# Fitting a nanobody to a DUF6301 family protein

How do you grip a surface where arginines and glutamates lie side by side among leucines and methionines? A charge that attracts one neighbor may repel the next, while a nonpolar group may strip water from a polar one and offer nothing back. This is the problem facing a nanobody against a DUF6301 family protein from Corynebacterium. All structures and outcomes here are computed predictions, not measurements.

Target: MTTLNTVAKEQLCPLVTLLRDAPKPIPFEEFPALYEQLNWEKNRRRGGFTNYDINLPLAAVNEMRGELSRFNARVSDTIKERGAATQAAVRAAFPEVKQSITECIGFAPTGTPLYEEGADWDLDDGSVIRLAVGENVLEFMFMSKMIADLERYERRTGDRPRPSDGRE

Starting nanobody: QVQLQESGGGLVQAGGSLRLSCAASGSIFSIGSMGWYRQAPGKEREFVAGITWDGGTNYADSVKGRFTISRDNDTVYLQMNSLKPEDTAVYYCAASYFLEYWDEDYVGYWGQGTQVTVSS

Here is the predicted structure of the unmutated complex.
């Protein structure tokens, strides 16, 4: 079985520490400056490409109520075919990247995603860094406190909140 | 696991209508895009229509004016009017964190698919 290519710790740490240390809430309009600091390319209204040496170096952001609500990047190669073999390959690559993020951030995961296989690091400001085992790729995610609180609410109550337009 | 469940497929005469539904479970609905792709036998999967959580829509040229994508909470609908035999395919619900990128390589999650068959 070929080992899935992943982003090295040396490239992950600048991302992790930038997001950990940024004053919150992060204004949405600041994402191009964050991309510039990471030497990433903005090419869409809500995203672009990382400088990572992977086959599909996608990056995306989202906004809610003027805040940067998500800051996402792929952190492994993307496997075109989906299925059990692909899932096994992505899952096999997860522990190394999880360890790298743990070392970058300075503490062990504090939880797991509600609907995805992965690891969560709850930051002191209430935002979350997440590594998720996707269908065919490892996904890095930053979630603002506002978004993370919606999932915390759903976990606590079983009710799905309405985050669009800021309704709950 | 993020889950996407399609419904509403079936057999219909040319010129008829169908409405597909896709219910999502999970946090993808809060920030992402959802849409529909289709795959006819022996063909590659192709984009049909997409909608972002803030209501922006996009359509393949082959379905513009005939298909309408809409959203109600965490359910996405595809209203398909003036159906043609060429619309026969398995229709897949898709979800992605990567807004406005409709290449299937950007899709994060797929549904199981629902068959639409349009007879002449």
């Amino acid at each position: 079985m070929t080992t899935l290519n992943t982003v090295a710790k040396e490239q992950l740490c600048p991302l992790v520490t930038l997001l950990r240390d940024a004053p919150k809430p992060i204004p949405f309009e600041e994402f191009p400056a964050l991309y510039e600091q990471l030497n990433w390319e903005k090419n869409r209204r809500r995203g672009g490409f990382t400088n990572y040496d992977i086959n599909l170096p996608l990056a995306a952001v989202n906004e809610m109520r003027g805040e940067l609500s998500r800051f996402n990047a792929r952190v492994s190669d993307t496997i075109k075919e989906r299925g059990a073999a692909t899932q096994a390959a992505v899952r096999a690559a997860f522990p190394e990247v999880k360890q790298s993020i743990t070392e970058c951030i300075g503490f062990a995961p504090t939880g797991t995603p509600l609907y995805e296989e992965g690891a969560d690091w709850d930051l002191d400001d209430g935002s979350v860094i997440r590594l998720a085992v996707g269908e065919n790729v490892l996904e890095f995610m930053f979630m603002s406190k506002m978004i993370a609180d919606l999932e915390r609410y759903e976990r606590r109550t079983g009710d799905r909140p309405r985050p669009s337009d800021g309704r709950e | 696991q993020v889950q996407l469940q399609e419904s509403g497929g079936g057999l219909v005469q040319a010129g008829g209508s169908l409405r597909l539904s896709c219910a999502a479970s999970g946090s993808i609905f809060s920030i992402g895009s959802m849409g529909w792709y289709r795959q006819a036998p022996g063909k590659e999967r192709e984009f049909v229509a997409g909608i972002t959580w803030d209501g922006g829509t996009n359509y393949a040229d082959s379905v513009k004016g005939r298909f309408t994508i809409s959203r109600d909470n965490d359910t996405v609908y595809l209203q398909m009017n003036s159906l043609k035999p060429e619309d026969t395919a398995v229709y897949y619900c898709a979800a992605s964190y990567f807004l406005e990128y409709w290449d299937e390589d950007y899709v994060g999650y797929w549904g199981q698919g629902t068959q639409v068959t349009v007879s002449s």

Numbering runs sequentially along each chain and follows no antibody scheme. Residues belong to the binder unless marked as the target's. Each variant is built on the current lead, the best design so far, and compared with it.

## S30Y and D54P

Is the S30Y, D54P variant predicted to outperform the starting design?

Result: Yes, and it becomes the current lead. In CDR1, S30 touches target P163, whereas tyrosine also reaches target L150 and P161, nonpolar partners that suit a ring. In CDR2, P54 gives up a salt bridge to target R46. The added packing may outweigh that loss, though neither swap is tested alone.

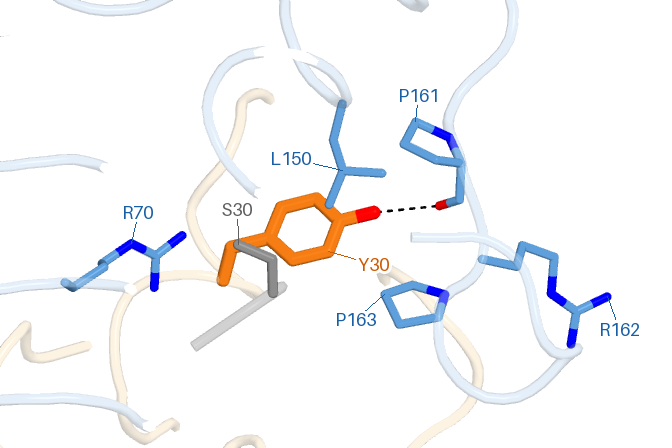
S30Y, with the old side chain gray, the new one orange, and target residues including L150, P161 and P163 blue. Here and below, any dashes link polar atoms that lie close in one sampled model; the text follows the consensus of the predictions, so the two can differ.

## S27E and Y106F

What's the binding verdict on S27E with Y106F?

Result: Unfavorable, with much weaker predicted binding. In CDR1, S27 only grazes the surface. Glutamate forms salt bridges with target R70 and R130 but also approaches target E116 and E151, where repulsion may outweigh the attraction. In CDR3, F106 keeps target L58 and adds target L56.

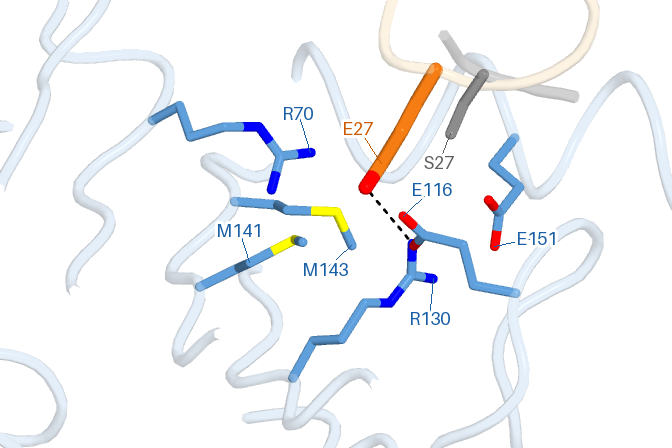
S27E among target R70, E116, R130 and E151.

## Y30S and L99S

Could you say whether Y30S with L99S favors binding?

Result: No, the prediction is unfavorable. Serine at 30 surrenders the ring's contacts with target L150, P161 and P163, while serine at 99, in CDR3, loses leucine's packing against target R46. Either loss of surface could account for the decline.

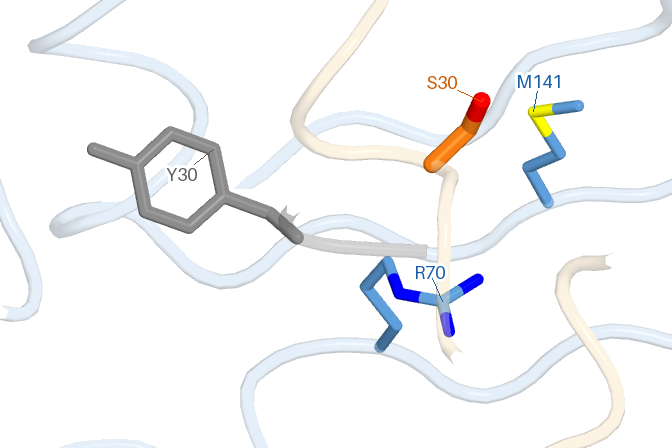
Y30S near target R70 and M141, with the old binder overlaid on the new pose.

## Y101Q and D105Y

Does the Y101Q, D105Y variant outperform the current lead?

Result: No, it is predicted to underperform. In CDR3, Y101 hydrogen-bonds to target N43 and rests against target R44; glutamine sustains neither contact. Y105 adds packing against target K80, apparently too little compensation, and the salt bridge from E100 to target R46 also disappears.

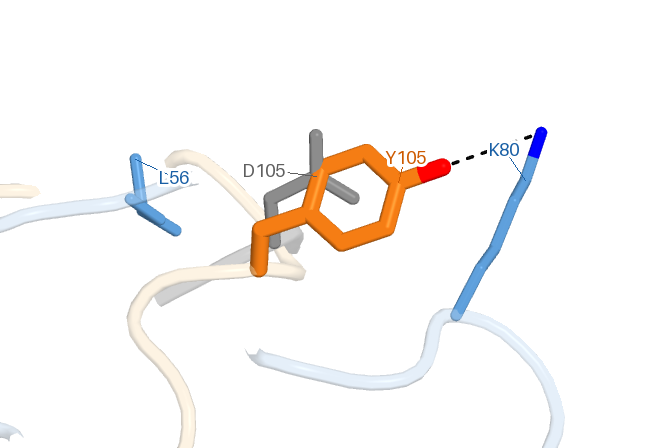
D105Y beside target L56 and K80.

## E100I and D105N

What's the verdict on E100I with D105N?

Result: Unfavorable, with weaker modelled binding. Isoleucine trades the salt bridge to target R46 for packing against target R45. N105 keeps aspartate's contacts with target L56 and R74, so the lost charge at 100, beside two arginines, is the likelier cause.

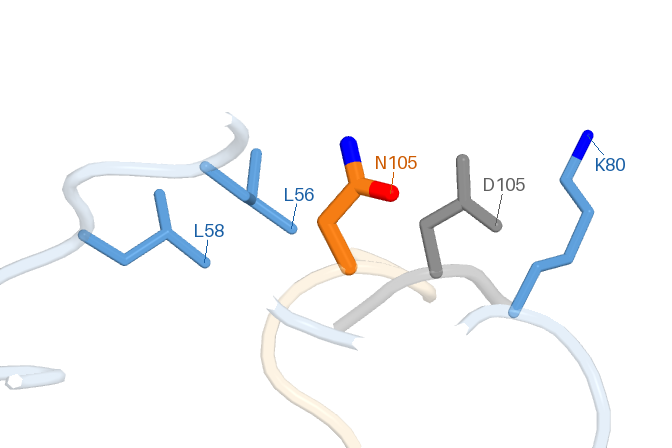
D105N beside target L56, L58 and K80.

## G26V and Y30I

Would you call G26V with Y30I a favorable change?

Result: Neutral in the prediction, so the current lead stays. V26 gives CDR1 a contact with target Y115. I30 loses tyrosine's packing, but its backbone hydrogen-bonds to target R70, as the S25 backbone now does to target R160. Gains and losses may cancel.

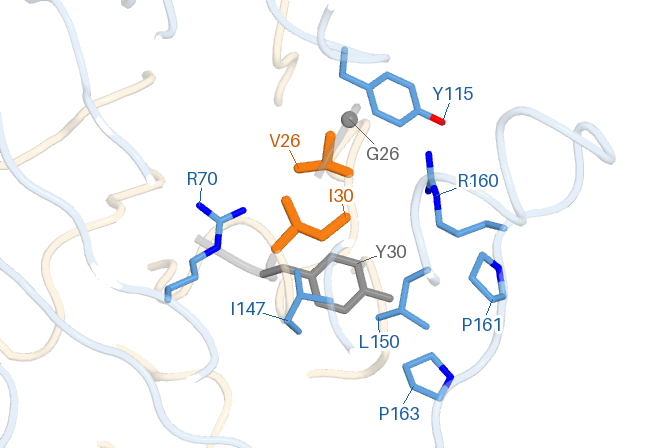
G26V and Y30I with target R70, Y115, L150 and R160.

## S27T and E100N

Is it fair to say that S27T with E100N beats the current lead?

Result: No, it is predicted to fall behind. Threonine, like serine, hardly meets the target. N100 loses the salt bridge to target R46 without a steady replacement, and Y101 slips off target R44. Both variants lacking E100 fare worse, suggesting that its charge matters.

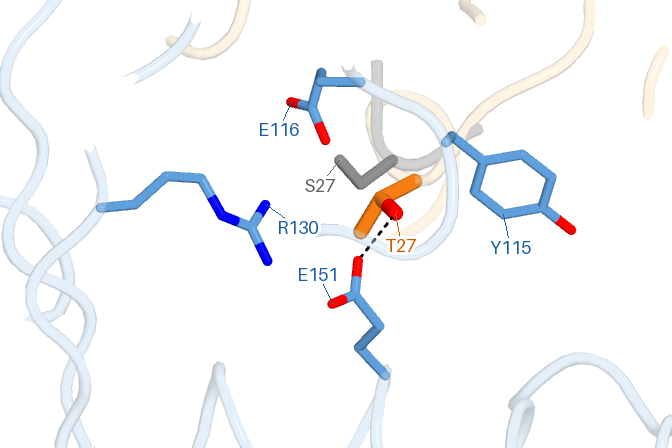
S27T near target Y115, E116, R130 and E151.

## L99R and Y101F

How does binding fare with L99R and Y101F?

Result: It is predicted to weaken. R99 hydrogen-bonds to target N62 and the backbone of target E63, but brings positive charge close to target R46. F101, lacking tyrosine's hydroxyl, loses hold of target N43 and R44. Repulsion and the missing hydrogen bond may both contribute.

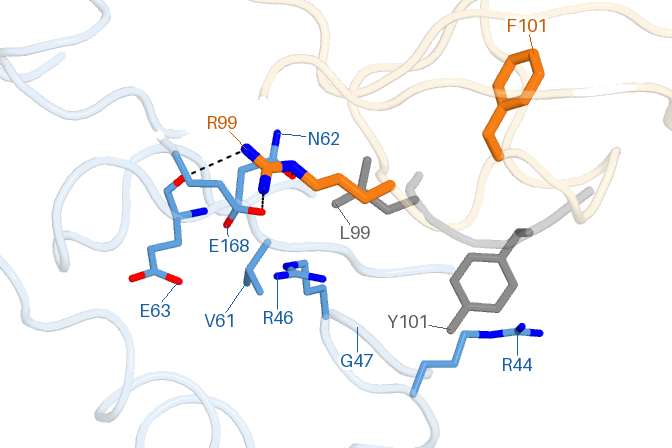
L99R and Y101F with target R44, R46, N62 and E63.

## F98L and Y106F

Is F98L with Y106F favorable for binding?

Result: No, it is computed to be unfavorable. In CDR3, F98 spreads across target L58, A59, A60, R74 and E139; leucine retains only the contact with target A60. F106 adds target R44 and A60, but apparently cannot replace a broad ring at 98.

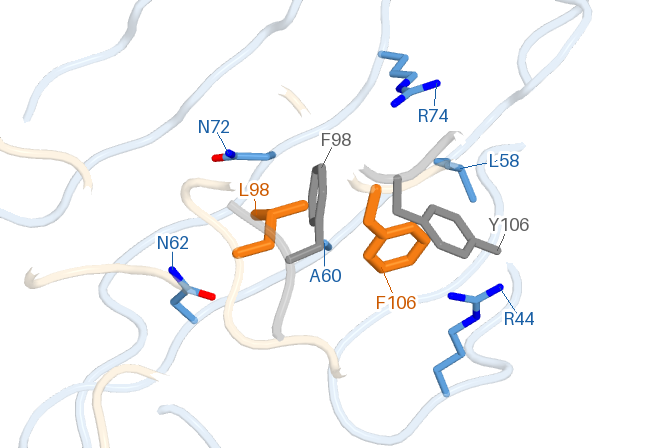
F98L and Y106F near target R44, L58, A60 and R74, with the old binder overlaid on the new pose.

## Y97R and L99R

Does the Y97R, L99R variant surpass the current lead?

Result: No, it is predicted to do far worse. In CDR3, R97 keeps tyrosine's contact with target M141 and forms salt bridges with target E116 and E139. R99 pairs with target E168 but again crowds target R46. The new bridges leave so large a decline unexplained; repulsion and the cost of dehydrating charges are possibilities.

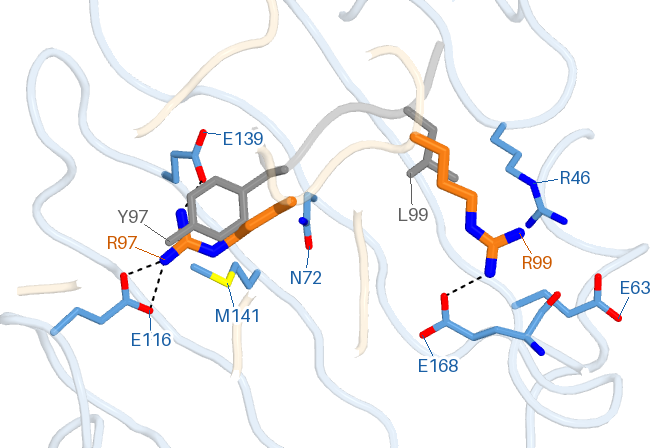
Y97R and L99R with target R46, E116, E139 and E168.

## G26A and Y97F

What's the binding verdict on G26A with Y97F?

Result: Favorable, with stronger predicted binding, and both swaps carry forward. Alanine's methyl meets target Y115, which glycine only brushes. F97 gives up a hydrogen bond to target E116 and lies against target E139 and M141. F29 also gains target M64 and L150, so the benefit may be spread over several positions.

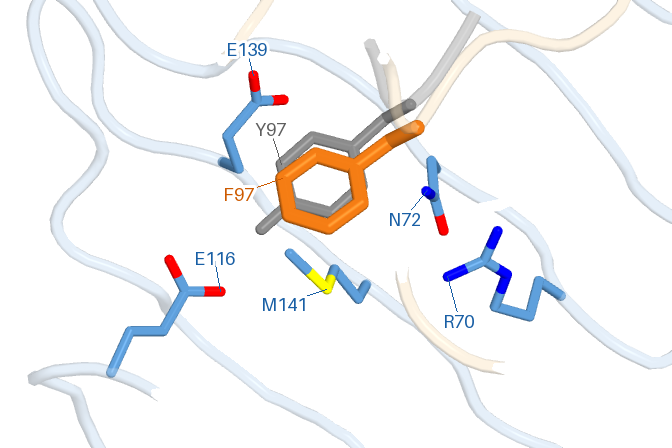
Y97F among target E116, E139 and M141.

## F29V and I31E

Could you say whether F29V with I31E helps binding?

Result: No, the prediction is strongly unfavorable. In CDR1, F29 touches a broad patch including target M64, L150, P161 and P163; valine makes no lasting contact. E31 gains contacts that isoleucine lacks, including a salt bridge to target R70, but the nanobody shifts position. The ring may be an anchor, though either swap could drive the shift.

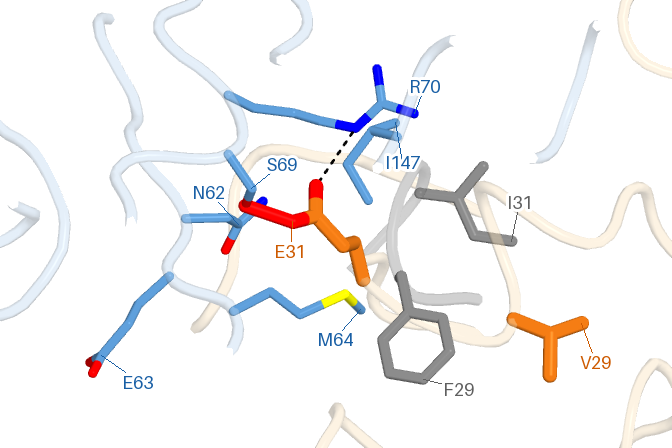
F29V and I31E near target M64, S69 and R70, with the old binder overlaid on the new pose.

## Y106H and G108H

Does the Y106H, G108H variant outperform the current lead?

Result: No, predicted performance is on par, and neither swap is kept. H106 retains target L58 but loses target L56 and R74. Further along CDR3, H108 loses the backbone hydrogen bond to target R82. New backbone bonds from F97 and L99 to target N62 may compensate.

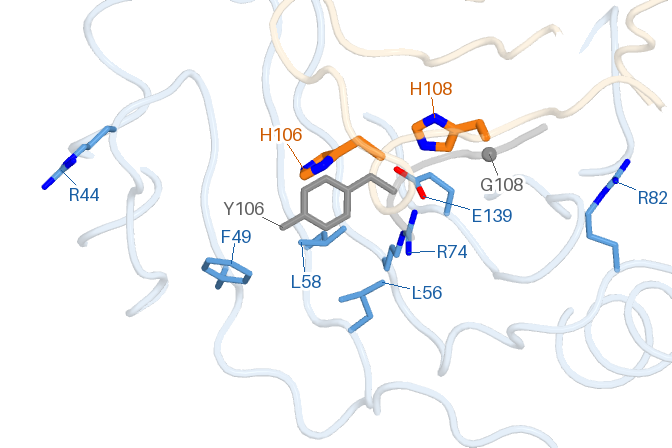
Y106H and G108H with target L56, L58, R74 and R82.

## Y106F and G108D

What's the verdict on Y106F with G108D?

Result: No real change in predicted binding, so the current lead stands. F106 keeps target L56 and L58 but loses its backbone bond to target R74. D108 forms a salt bridge with that arginine, perhaps offset by repulsion from target E139.

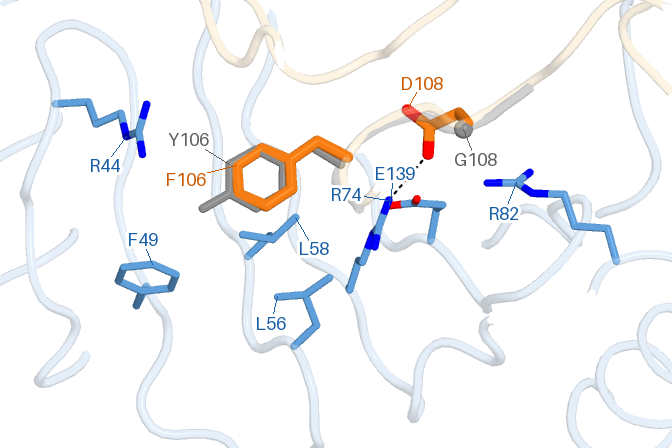
Y106F and G108D with target L58, R74, R82 and E139.

## F98Y and G108D

Would you call F98Y with G108D a favorable change?

Result: Yes, favorable in the prediction, and this becomes the current lead. Y98 preserves phenylalanine's packing, adds target N72 and A73, and hydrogen-bonds to target E139 and the backbone of target R74. D108 makes the same contacts as in the preceding neutral variant, which points toward the new hydroxyl without isolating it.

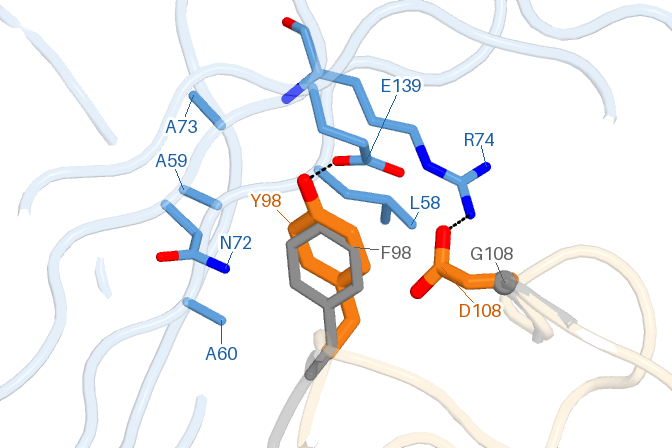
F98Y and G108D with target N72, A73, R74 and E139.

## F97W and Y98I

Is it fair to say that F97W with Y98I beats the current lead?

Result: No, it is predicted to fall far behind. W97 keeps target M141 and exchanges target E139 for target R70 and E116. I98 touches only target A60 and V61, losing both hydrogen bonds. As with leucine, the missing ring at 98 is a plausible cause, though tryptophan's bulk may contribute.

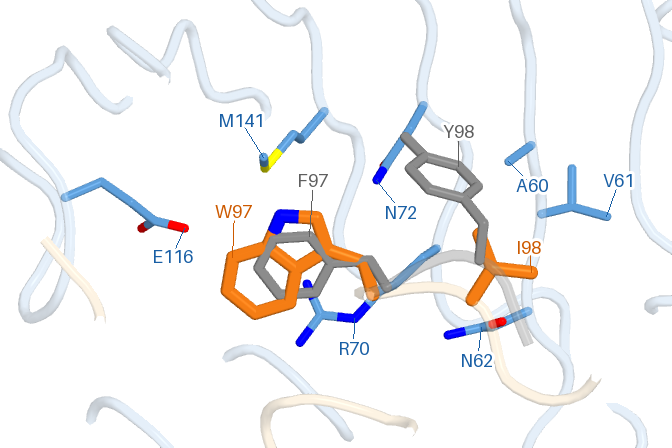
F97W and Y98I near target A60, V61, R70 and M141, with the old binder overlaid on the new pose.

## What does this target want?

The best design carries G26A, S30Y, D54P, Y97F, F98Y and G108D. It is predicted to bind far better than the start, with a confidently modelled interface.

Final nanobody: QVQLQESGGGLVQAGGSLRLSCAASASIFYIGSMGWYRQAPGKEREFVAGITWPGGTNYADSVKGRFTISRDNDTVYLQMNSLKPEDTAVYYCAASFYLEYWDEDYVDYWGQGTQVTVSS

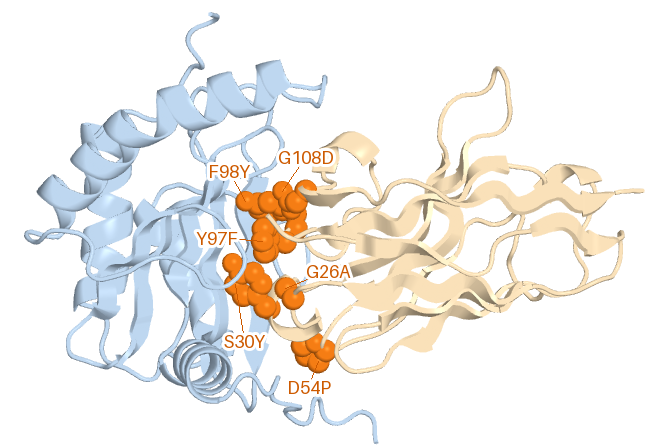
The final complex, with the target pale blue, the binder pale orange and the changed side chains as orange spheres.

The predictions favor an interface carried by aromatic rings, although paired swaps leave individual credit uncertain. In CDR1, F29 covers the nonpolar patch around target M64 and L150, while Y30 ends up against target R70 and hydrogen-bonded to target E116 and R130. A small nonpolar residue at 26 meets target Y115. In CDR3, phenylalanine suits 97, beside target M141, and tyrosine suits 98 and 101, where packing and hydrogen bonding go together.

They also favor an acid at 100, facing target R45 and R46, with uncharged leucine at 99. Positions 106 and 108 appear more tolerant. They disfavor variants that remove the ring at 29 or 98, place arginine at 97 or 99, or put glutamate into the mixed charges around 27. On this surface, a new salt bridge has to be judged together with its neighbors.